# Changing an antibody against a DUF1488 protein

The target is a DUF1488 domain-containing protein from Ancylobacter mangrovi.

Target sequence, whose residues carry no prefix: MWIMALMRVSGEPTFDDETTIRFPMRDATTGQDVTCSISAEALRKKFGAGGDPLRAFMAHRVPIELAVSVRYRRDGTGVHLSATDL

Starting antibody Fv, with heavy (H:) and light (L:) chains each numbered sequentially: VH: QVQLQQSGAELARPGASVKLSCKATGYKFKKFFMQWVKQRPGQGMEWIGAITAGTGVTRYTQKFKGKATLTADKSSSTAFMQLRSLASEDSAVYYCAREGSAKPDDDSEYWGQGTTLTVSS VL: QAVVTQESALTTSPGETVTLTCRSSTGAITTYDLVNWVQEKPDHLFTGLIGGTSNRLPGVPARFSGSLIGDKAALTITGAQTEDEAIYFCALEYNNELVFGGGTKLTVL

Predicted complex (target, then binder):
Amino acid sequence: MWIMALMRVSGEPTFDDETTIRFPMRDATTGQDVTCSISAEALRKKFGAGGDPLRAFMAHRVPIELAVSVRYRRDGTGVHLSATDL
Amino acid sequence: QVQLQQSGAELARPGASVKLSCKATGYKFKKFFMQWVKQRPGQGMEWIGAITAGTGVTRYTQKFKGKATLTADKSSSTAFMQLRSLASEDSAVYYCAREGSAKPDDDSEYWGQGTTLTVSS
Amino acid sequence: QAVVTQESALTTSPGETVTLTCRSSTGAITTYDLVNWVQEKPDHLFTGLIGGTSNRLPGVPARFSGSLIGDKAALTITGAQTEDEAIYFCALEYNNELVFGGGTKLTVL
């Protein structure tokens, strides 16, 4: 059975340069830290979030983490996921 | 060839603990998750959790936190599940399963033969 | 806590196409979800069929396919065979846990 290739970890998400939410995850196979990201634009476009991007991220964290995990499993070593093609 | 060989049937009393084993052969044990599943007779399946064999990192379904403890011994390529504070609802067949993974590009899924646990008063 | 629902039983005939479905209590199943399909045959013989919603696992016959249909995940058997008589479970990942459906008993007559 397939489970998420990336695990949620306790690190706080950050909002960089008013454009990007970065959030820590861990490769569930290797235990290596993986930094994932989603743009504020993608949050607005996909989830209709017009307010605080960090709050919008936290409200939609489960589907975002699933999307990043699916892309990570498909692409292998990719650690930077853009939100341009969700 | 990949094989998951589970330990034999267990009979336990309420309140006891049991440690079930799953010996893996035929692949690089450290590179994969080992998952554990509970099936009661005539009931559905319940996912207990998974362990990353190489790192010891675990995930549990909330129901099984505090009930089950997953460990892995890399030197023997064996995964373990300890169940504590046994009760009648813990009577079930328990399976280990290795998931297919795109990393390292081995997508095959393998299941152990199951271990029957009977908890009787 | 997520509840995953499947048909309790379906009946088909050899050569027919049958579709089994998997529904989540948490909302629509989408391309962002990971859906697994597992077959149980008599004497506790488990075989993984589909991983990641639509990926047929190695050695699985081509008649098995996974997809999304509306708000649900689906397992389609195109040209069912008598050896396909089994119980089929879907498992959906939610909040870092797998949640199994109740299983569908498929009868092939």
């Amino acid at each position: 059975m397939w489970i998420m290739a990336l695990m949620r970890v306790s690190g706080e998400p950050t909002f960089d340069d008013e454009t990007t939410i970065r959030f820590p995850m861990r490769d569930a196979t290797t235990g290596q830290d993986v930094t994932c990201s989603i743009s504020a634009e993608a949050l607005r476009k996909k989830f209709g979030a017009g307010g605080d991007p960090l709050r919008a991220f936290m409200a939609h964290r489960v589907p975002i983490e699933l999307a990043v995990s699916v892309r990570y499993r498909r692409d292998g070593t990719g650690v930077h996921l853009s939100a341009t093609d969700l | 060839q990949v094989q998951l060989q589970q330990s034999g049937a267990e009979l336990a009393r309420p309140g006891a603990s049991v440690k079930l084993s799953c010996k893996a052969t035929g692949y690089k044990f450290k590179k994969f998750f080992m998952q554990w599943v509970k099936q009661r007779p005539g009931q559905g399946m319940e996912w207990i959790g998974a362990i990353t064999a190489g790192t010891g990192v675990t995930r549990y379904t909330q129901k099984f936190k505090g009930k089950a403890t997953l460990t892995a011994d890399k030197s023997s390529s064996t995964a373990f599940m300890q169940l504590r504070s046994l009760a009648s609802e813990d009577s079930a067949v328990y399976y280990c399963a290795r998931e297919g993974s795109a990393k390292p590009d081995d997508d095959s899924e393998y299941w152990g033969q199951g271990t029957t646990l009977t908890v009787s008063s | 806590q997520a509840v995953v629902t499947q048909e309790s039983a379906l009946t088909t005939s050899p050569g027919e196409t049958v579709t089994l479905t998997c529904r989540s209590s948490t909302g629509a199943i989408t391309t962002y979800d990971l859906v697994n399909w597992v077959q149980e045959k008599p004497d506790h013989l488990f075989t993984g069929l589909i991983g990641g919603t639509s990926n047929r696992l190695p050695g699985v016959p081509a008649r098995f396919s996974g997809s999304l249909i509306g708000d649900k995940a689906a397992l389609t058997i195109t040209g069912a065979q008598t050896e396909d008589e089994a119980i089929y479970f879907c498992a959906l990942e939610y909040n870092n846990e797998l949640v199994f459906g109740g299983g569908t008993k498929l009868t092939v007559l």

All structures and outcomes here are computed predictions, and none has been checked by experiment.

## Round 1

Together, H:K103L, H:E109I and L:G52S are expected to hurt. In the starting design, our first reference, H:Lys103 forms a salt bridge with target Asp27 and a hydrogen bond with Tyr72. H:Glu109 hydrogen-bonds to the Met1 backbone, while L:Gly52 only grazes Trp2. Leucine and isoleucine side chains cannot make such polar bonds, which may explain the loss, but the variant cannot be placed reliably on the target and no single change can be blamed.

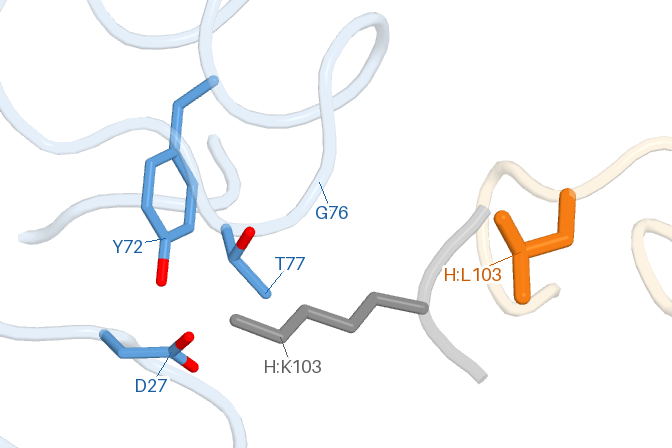
H:K103L, laid onto the earlier design's pose near Asp27 and Tyr72, with the old side chain gray, the new one orange and target residues blue. These views use one predicted model apiece and draw its polar contacts as dashes; some don't hold up in repeat predictions, and the text doesn't count them.

## Round 2

H:K103R is predicted to leave stability about where it was. Arginine keeps the positive charge in CDR-H3 but gives up the bonds to Asp27 and Tyr72, merely brushing Thr30 and Arg73. Those bonds therefore seem dispensable. The reference keeps lysine.

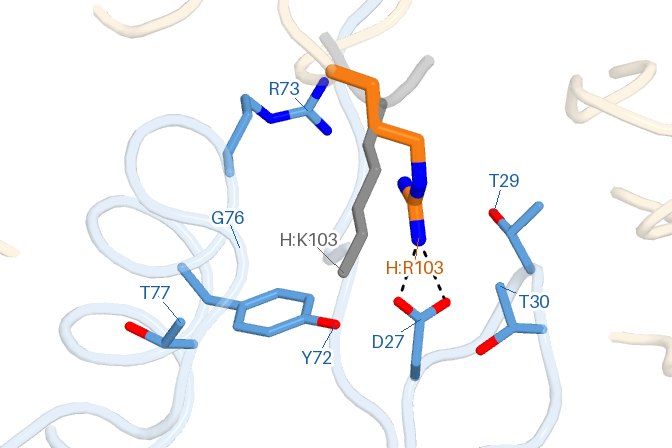
H:K103R with target Asp27, Thr30, Tyr72 and Arg73.

## Round 3

H:T52A is predicted to stabilize the complex greatly. In CDR-H2, H:Thr52 lies against Ala28 and Thr29 and hydrogen-bonds to the Ala28 backbone. Alanine retains only the Thr29 contact, but nearby H:Thr55 takes over the bond to Ala28. A smaller side chain probably lets the two loops settle together more comfortably. This variant becomes the reference.

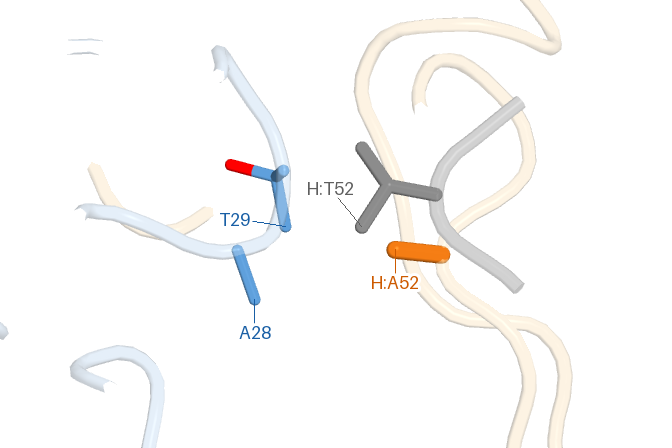
H:T52A beside target Ala28 and Thr29.

## Round 4

The combination of H:K31Y, L:N36L and L:G52Y is expected to hurt badly, and it is set aside. H:Lys31 and L:Gly52 have only faint contacts, with Thr29 and Trp2 respectively. L:Asn36, however, nestles against Met1 and Trp2 and hydrogen-bonds to the Trp2 backbone, which a leucine side chain cannot do. That loss or crowding by the tyrosines could be responsible, but there is no dependable model of the complex to tell us.

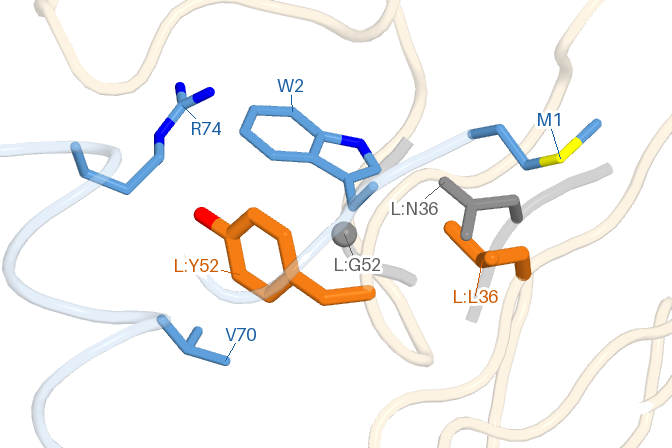
L:N36L and L:G52Y near target Met1, Trp2, Val70 and Arg74.

## Round 5

H:A52M is predicted to destabilize the complex. Methionine touches Thr29 just as alanine does, but the H:Thr55 hydrogen bond moves from the backbone of Ala28 to that of Thr29. Farther off, some contacts form while others vanish, including the H:Gly100 backbone bond to Arg73. The longer side chain seems to nudge the interface out of its preferred fit, so alanine stays.

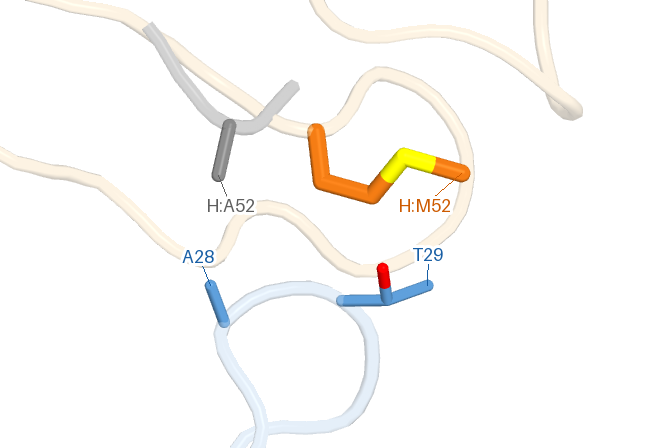
H:A52M beside target Ala28 and Thr29.

## Round 6

Making H:F33H, H:S101T and L:L34M at once is expected to hurt. Histidine at H:33 keeps phenylalanine's contacts with Ile3 and Thr29 and adds hydrogen bonds to Thr29 and the Ala28 backbone. Meanwhile, H:Thr101 lacks the backbone bond that serine makes to Arg73, and L:Met34 reaches Met4 but lets go of Leu66 and Val70. The new polar bonds apparently do not make up for the losses, and the reference stands.

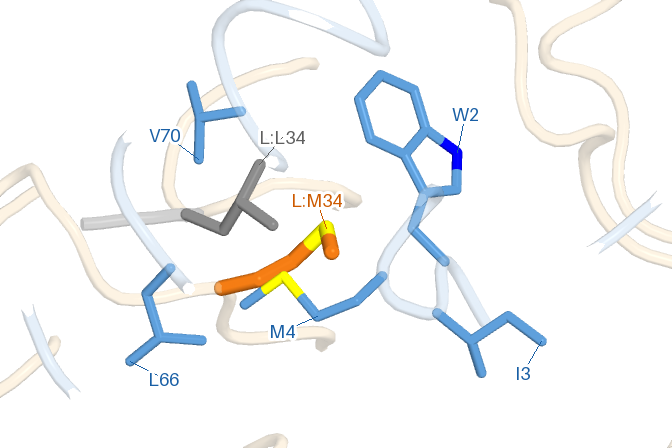
L:L34M among target Trp2, Ile3, Met4, Leu66 and Val70.

## Round 7

H:K31Q, H:P104Q and H:E109L are predicted to destabilize the complex severely, so none is kept. H:Lys31 hardly meets Thr29, and H:Pro104 only skims Arg73 and Arg74, though proline may stiffen CDR-H3. H:Glu109 holds the Met1 backbone. As in round 1, a set that makes this position hydrophobic yields no trustworthy binding arrangement, which points toward the glutamate without isolating it.

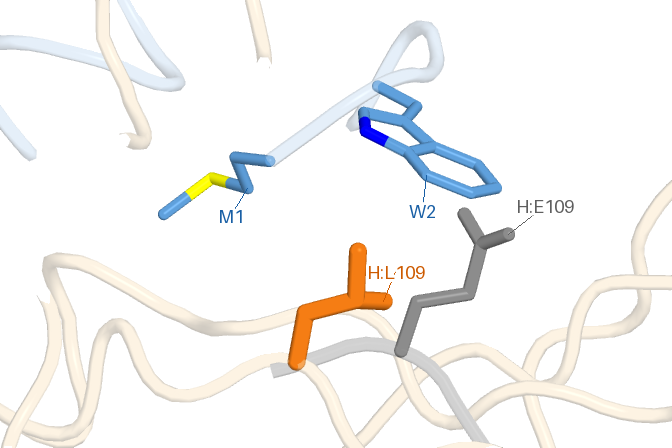
H:E109L near target Met1 and Trp2.

## Round 8

L:L57Q is expected neither to help nor to hurt. This CDR-L2 position trades a glancing contact with Trp2 for an equally light one with Met1, and H:Ala102 comes to rest against Trp2. Neither leucine nor glutamine appears to contribute much here, and the reference is unchanged.

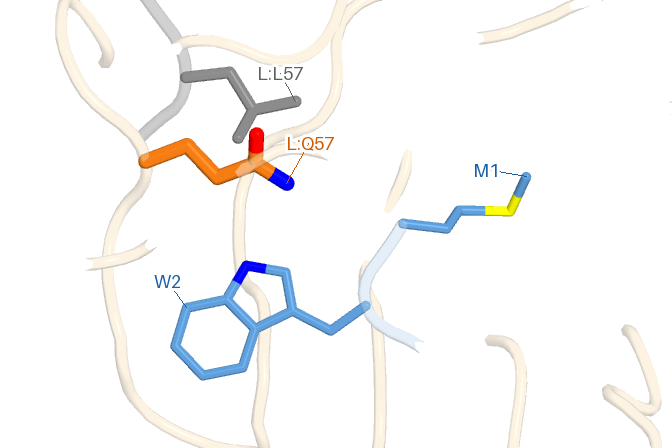
L:L57Q near target Met1 and Trp2.

## Round 9

L:E93Y is expected to help. In CDR-L3, glutamate touches Met4 and hydrogen-bonds to its backbone. Tyrosine gives up that bond but covers both Ile3 and Met4, and an aromatic ring plausibly suits these greasy side chains better than a charge does. Elsewhere, H:Glu99 switches its salt bridge from Arg73 to Arg74, H:Ala102 meets Trp2, and H:Ala52 eases away from Thr29. The tyrosine joins H:Ala52 in the new reference.

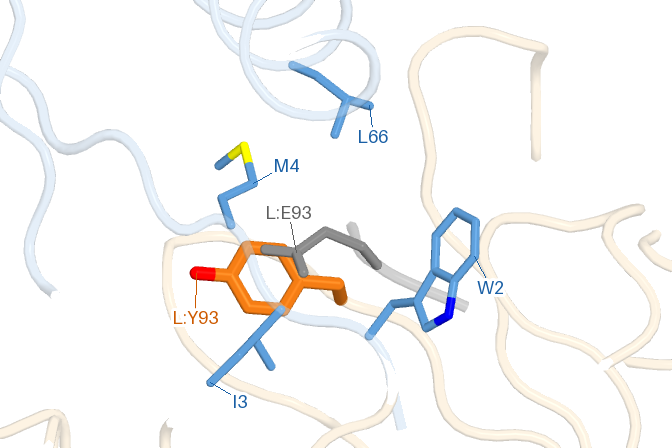
L:E93Y with target Trp2, Ile3, Met4 and Leu66.

## Round 10

L:D33I, L:N36W and L:N55Y together are predicted to destabilize the complex. Tryptophan at L:36 still touches Met1 and Trp2 but loses asparagine's bond to the Trp2 backbone. L:Tyr55 does not maintain the Trp2 contact of L:Asn55, and L:Ile33 loses aspartate's faint touch on Leu66. A looser hold on Trp2 is a likely cause, and the set is dropped.

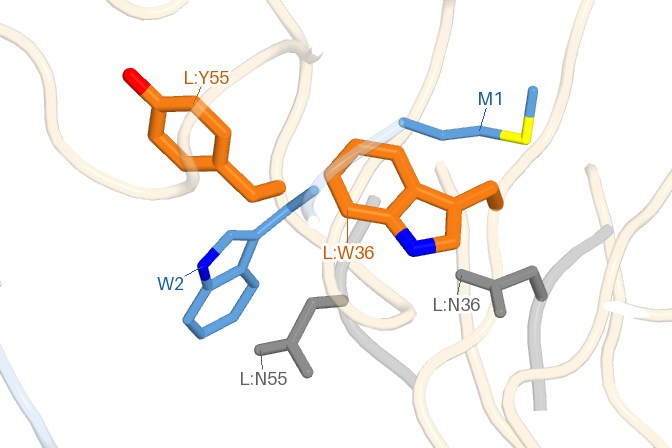
L:N36W and L:N55Y near target Met1 and Trp2.

## Round 11

H:A52M, now made alongside L:Tyr93, is expected to hurt. Alanine only grazes Ala28 and Thr29 in this reference, whereas methionine presses against Thr29, and L:Leu34 gains a contact with Met4. These contacts do not explain the decline. Still, alanine has now outdone both threonine and methionine, suggesting that a small residue fits best, and it remains in place.

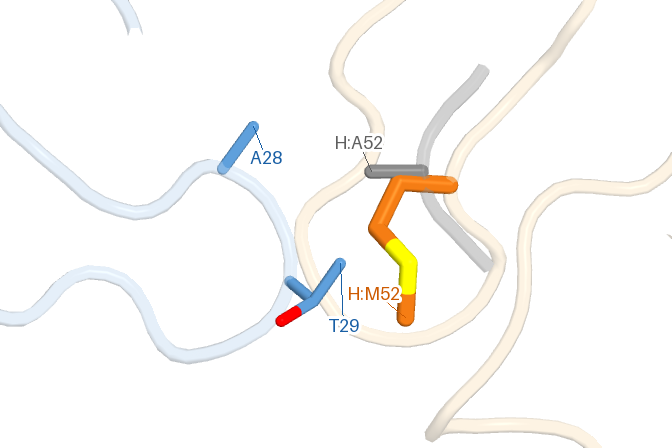
H:A52M with target Ala28 and Thr29.

## Round 12

A large destabilization of the complex is predicted for H:F33P. The phenylalanine in CDR-H1 bridges Ile3 and the loop carrying Ala28 and Thr29. Proline removes that broad aromatic surface and constrains the backbone, and either effect could explain why the variant finds no convincing position on the target. The reference keeps phenylalanine.

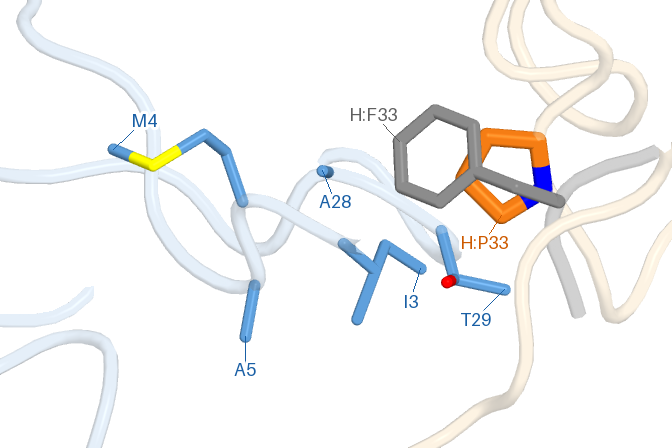
H:F33P near target Ile3, Met4, Ala28 and Thr29.

## Round 13

With L:Y32F, L:G51A and L:L98P, predicted stability is essentially unchanged. Phenylalanine at L:32 loses tyrosine's hydrogen bond to the Lys46 backbone but lies against Lys46, Phe47, Ala67 and Leu86. L:Ala51 meets Trp2 more fully than glycine, and L:Pro98 preserves the Met1 contact, although framework residues L:Val38 and L:Phe100 lose theirs. Gains and losses may cancel, and nothing is carried forward.

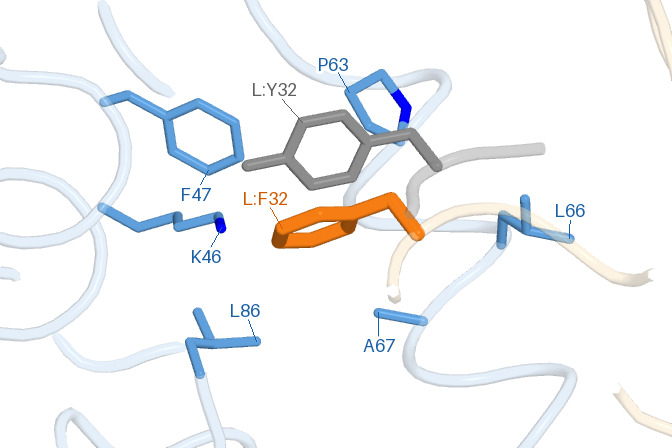
L:Y32F among target Lys46, Phe47, Ala67 and Leu86.

## Round 14

H:G100I is predicted to destabilize the complex. Glycine in CDR-H3 lightly touches Met1 and Trp2, while isoleucine contacts both and forms a backbone-to-backbone hydrogen bond with Met1. H:Ala102 exchanges its Trp2 contact for a backbone bond to Arg73. The contacts alone offer no clear explanation, though a branched side chain may strain a loop that favors glycine. The change is not kept.

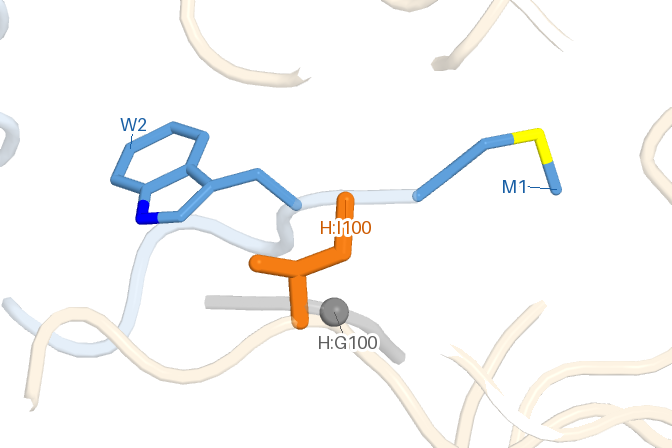
H:G100I beside target Met1 and Trp2.

## Round 15

H:Q35W, H:K103Q and L:N36M are expected to hurt a great deal. Glutamine at H:103 removes a positive charge near Arg73 and bonds to that residue's backbone, which looks favorable. But H:Trp35 loses glutamine's contacts with Met1 and Ile3, including the bond to the Met1 backbone, and L:Met36 loses Trp2 and scarcely reaches Met1. H:Glu109 also releases its bond to Met1. The grip on the target's first residues appears to unravel, and the reference stands.

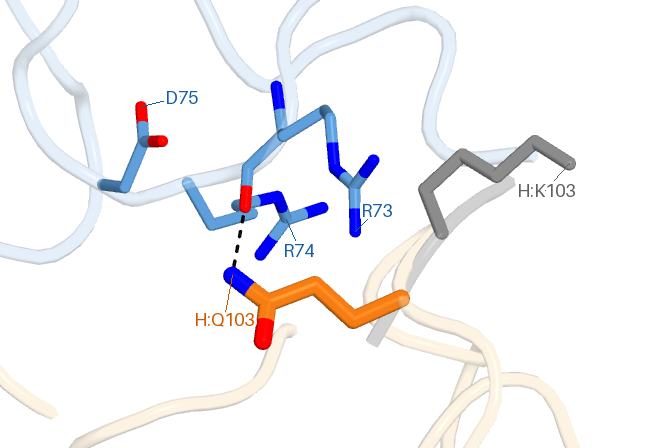
H:K103Q near target Arg73, Arg74 and Asp75.

## Round 16

Combined, H:G100V, L:N36W and L:Y93I are predicted to destabilize the complex sharply. Valine at H:100 touches Met1 and bonds to it through the backbone, much as isoleucine does in round 14. L:Trp36 again lacks the bond to Trp2, and L:Ile93 keeps Met4 but loses Ile3. Each change could contribute, and all are discarded.

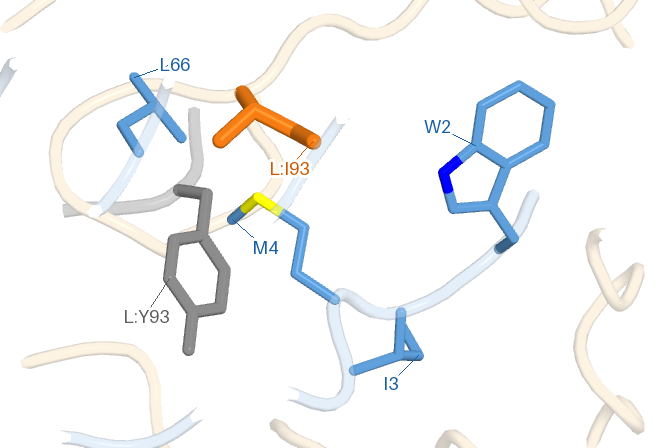
L:Y93I with target Trp2, Ile3, Met4 and Leu66.

## Round 17

H:K103R, L:S54D and L:L57Y together are expected to help. In the reference, H:Lys103 sits near the like-charged Arg73. Arginine is also positive, but it lies along Arg73 and hydrogen-bonds to the Val70 backbone. L:Tyr57 both rests against Trp2 and hydrogen-bonds to it, where leucine only brushes it. Neither serine nor aspartate at L:54 engages the target consistently, and L:Tyr32 shifts from Phe47 toward Leu66 and Val70.

Since H:K103R alone makes little difference in round 2, the tyrosine is a tempting explanation. That was a different reference, however, so the credit stays with the set. All three changes are carried forward.

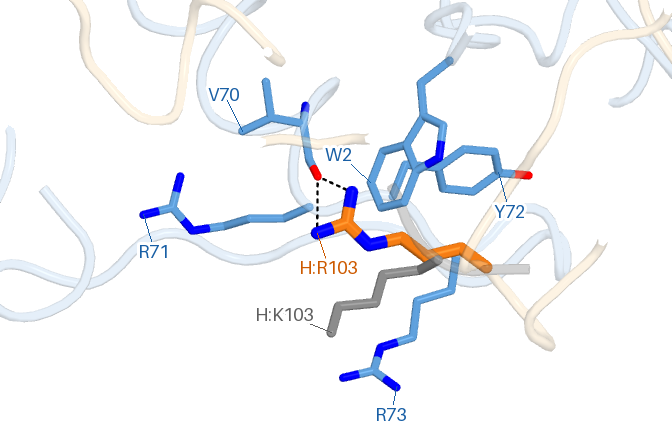
H:K103R with target Trp2, Val70, Tyr72 and Arg73.

## The resulting design

The round 17 variant is the best overall, carrying H:T52A, H:K103R, L:S54D, L:L57Y and L:E93Y. It is predicted to form a far more stable complex than the starting design, and its interface is modelled with confidence.

Final sequences: VH: QVQLQQSGAELARPGASVKLSCKATGYKFKKFFMQWVKQRPGQGMEWIGAIAAGTGVTRYTQKFKGKATLTADKSSSTAFMQLRSLASEDSAVYYCAREGSARPDDDSEYWGQGTTLTVSS VL: QAVVTQESALTTSPGETVTLTCRSSTGAITTYDLVNWVQEKPDHLFTGLIGGTDNRYPGVPARFSGSLIGDKAALTITGAQTEDEAIYFCALYYNNELVFGGGTKLTVL

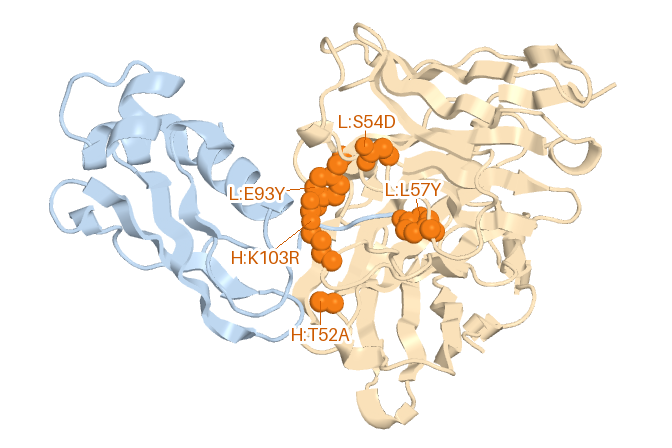
The whole final complex, with the target pale blue, the binder pale orange and side chains that differ from the start as orange spheres.

## What this target wants from a binder

Above all, the predictions favor enclosing the target's first residues, Met1 to Met4, with polar groups for their backbone and hydrophobic surfaces for their side chains. H:Gln35 and H:Glu109 bond to the backbone of Met1, L:Asn36 to that of Trp2, and H:Arg59 to that of Met4. H:Trp111, L:Leu98 and L:Phe100 surround the Met1 side chain. Aromatic residues suit the rest of this stretch, with H:Phe33 against Ile3, L:Tyr93 over Ile3 and Met4, and L:Tyr57 beside Trp2.

At the Ala28 to Thr30 loop, the predictions favor a small residue at H:52, with H:Thr55 supplying the backbone hydrogen bond. On the other flank, L:Tyr32 covers Leu66, Ala67 and Val70, H:Glu99 pairs with Arg74, and H:Arg103 lies along Arg73, though its own benefit is unproven.

The predictions argue against proline at H:33, bulk at H:52 and branched side chains at H:100. They also discourage hydrophobic replacements for H:Gln35, H:Glu109 and L:Asn36: every variant containing one fares worse, although each carries other changes too. Extra contact alone does not reliably help in these models, which favor side chains that fit the available space and leave the hydrogen bonds to the Met1 and Trp2 backbone intact.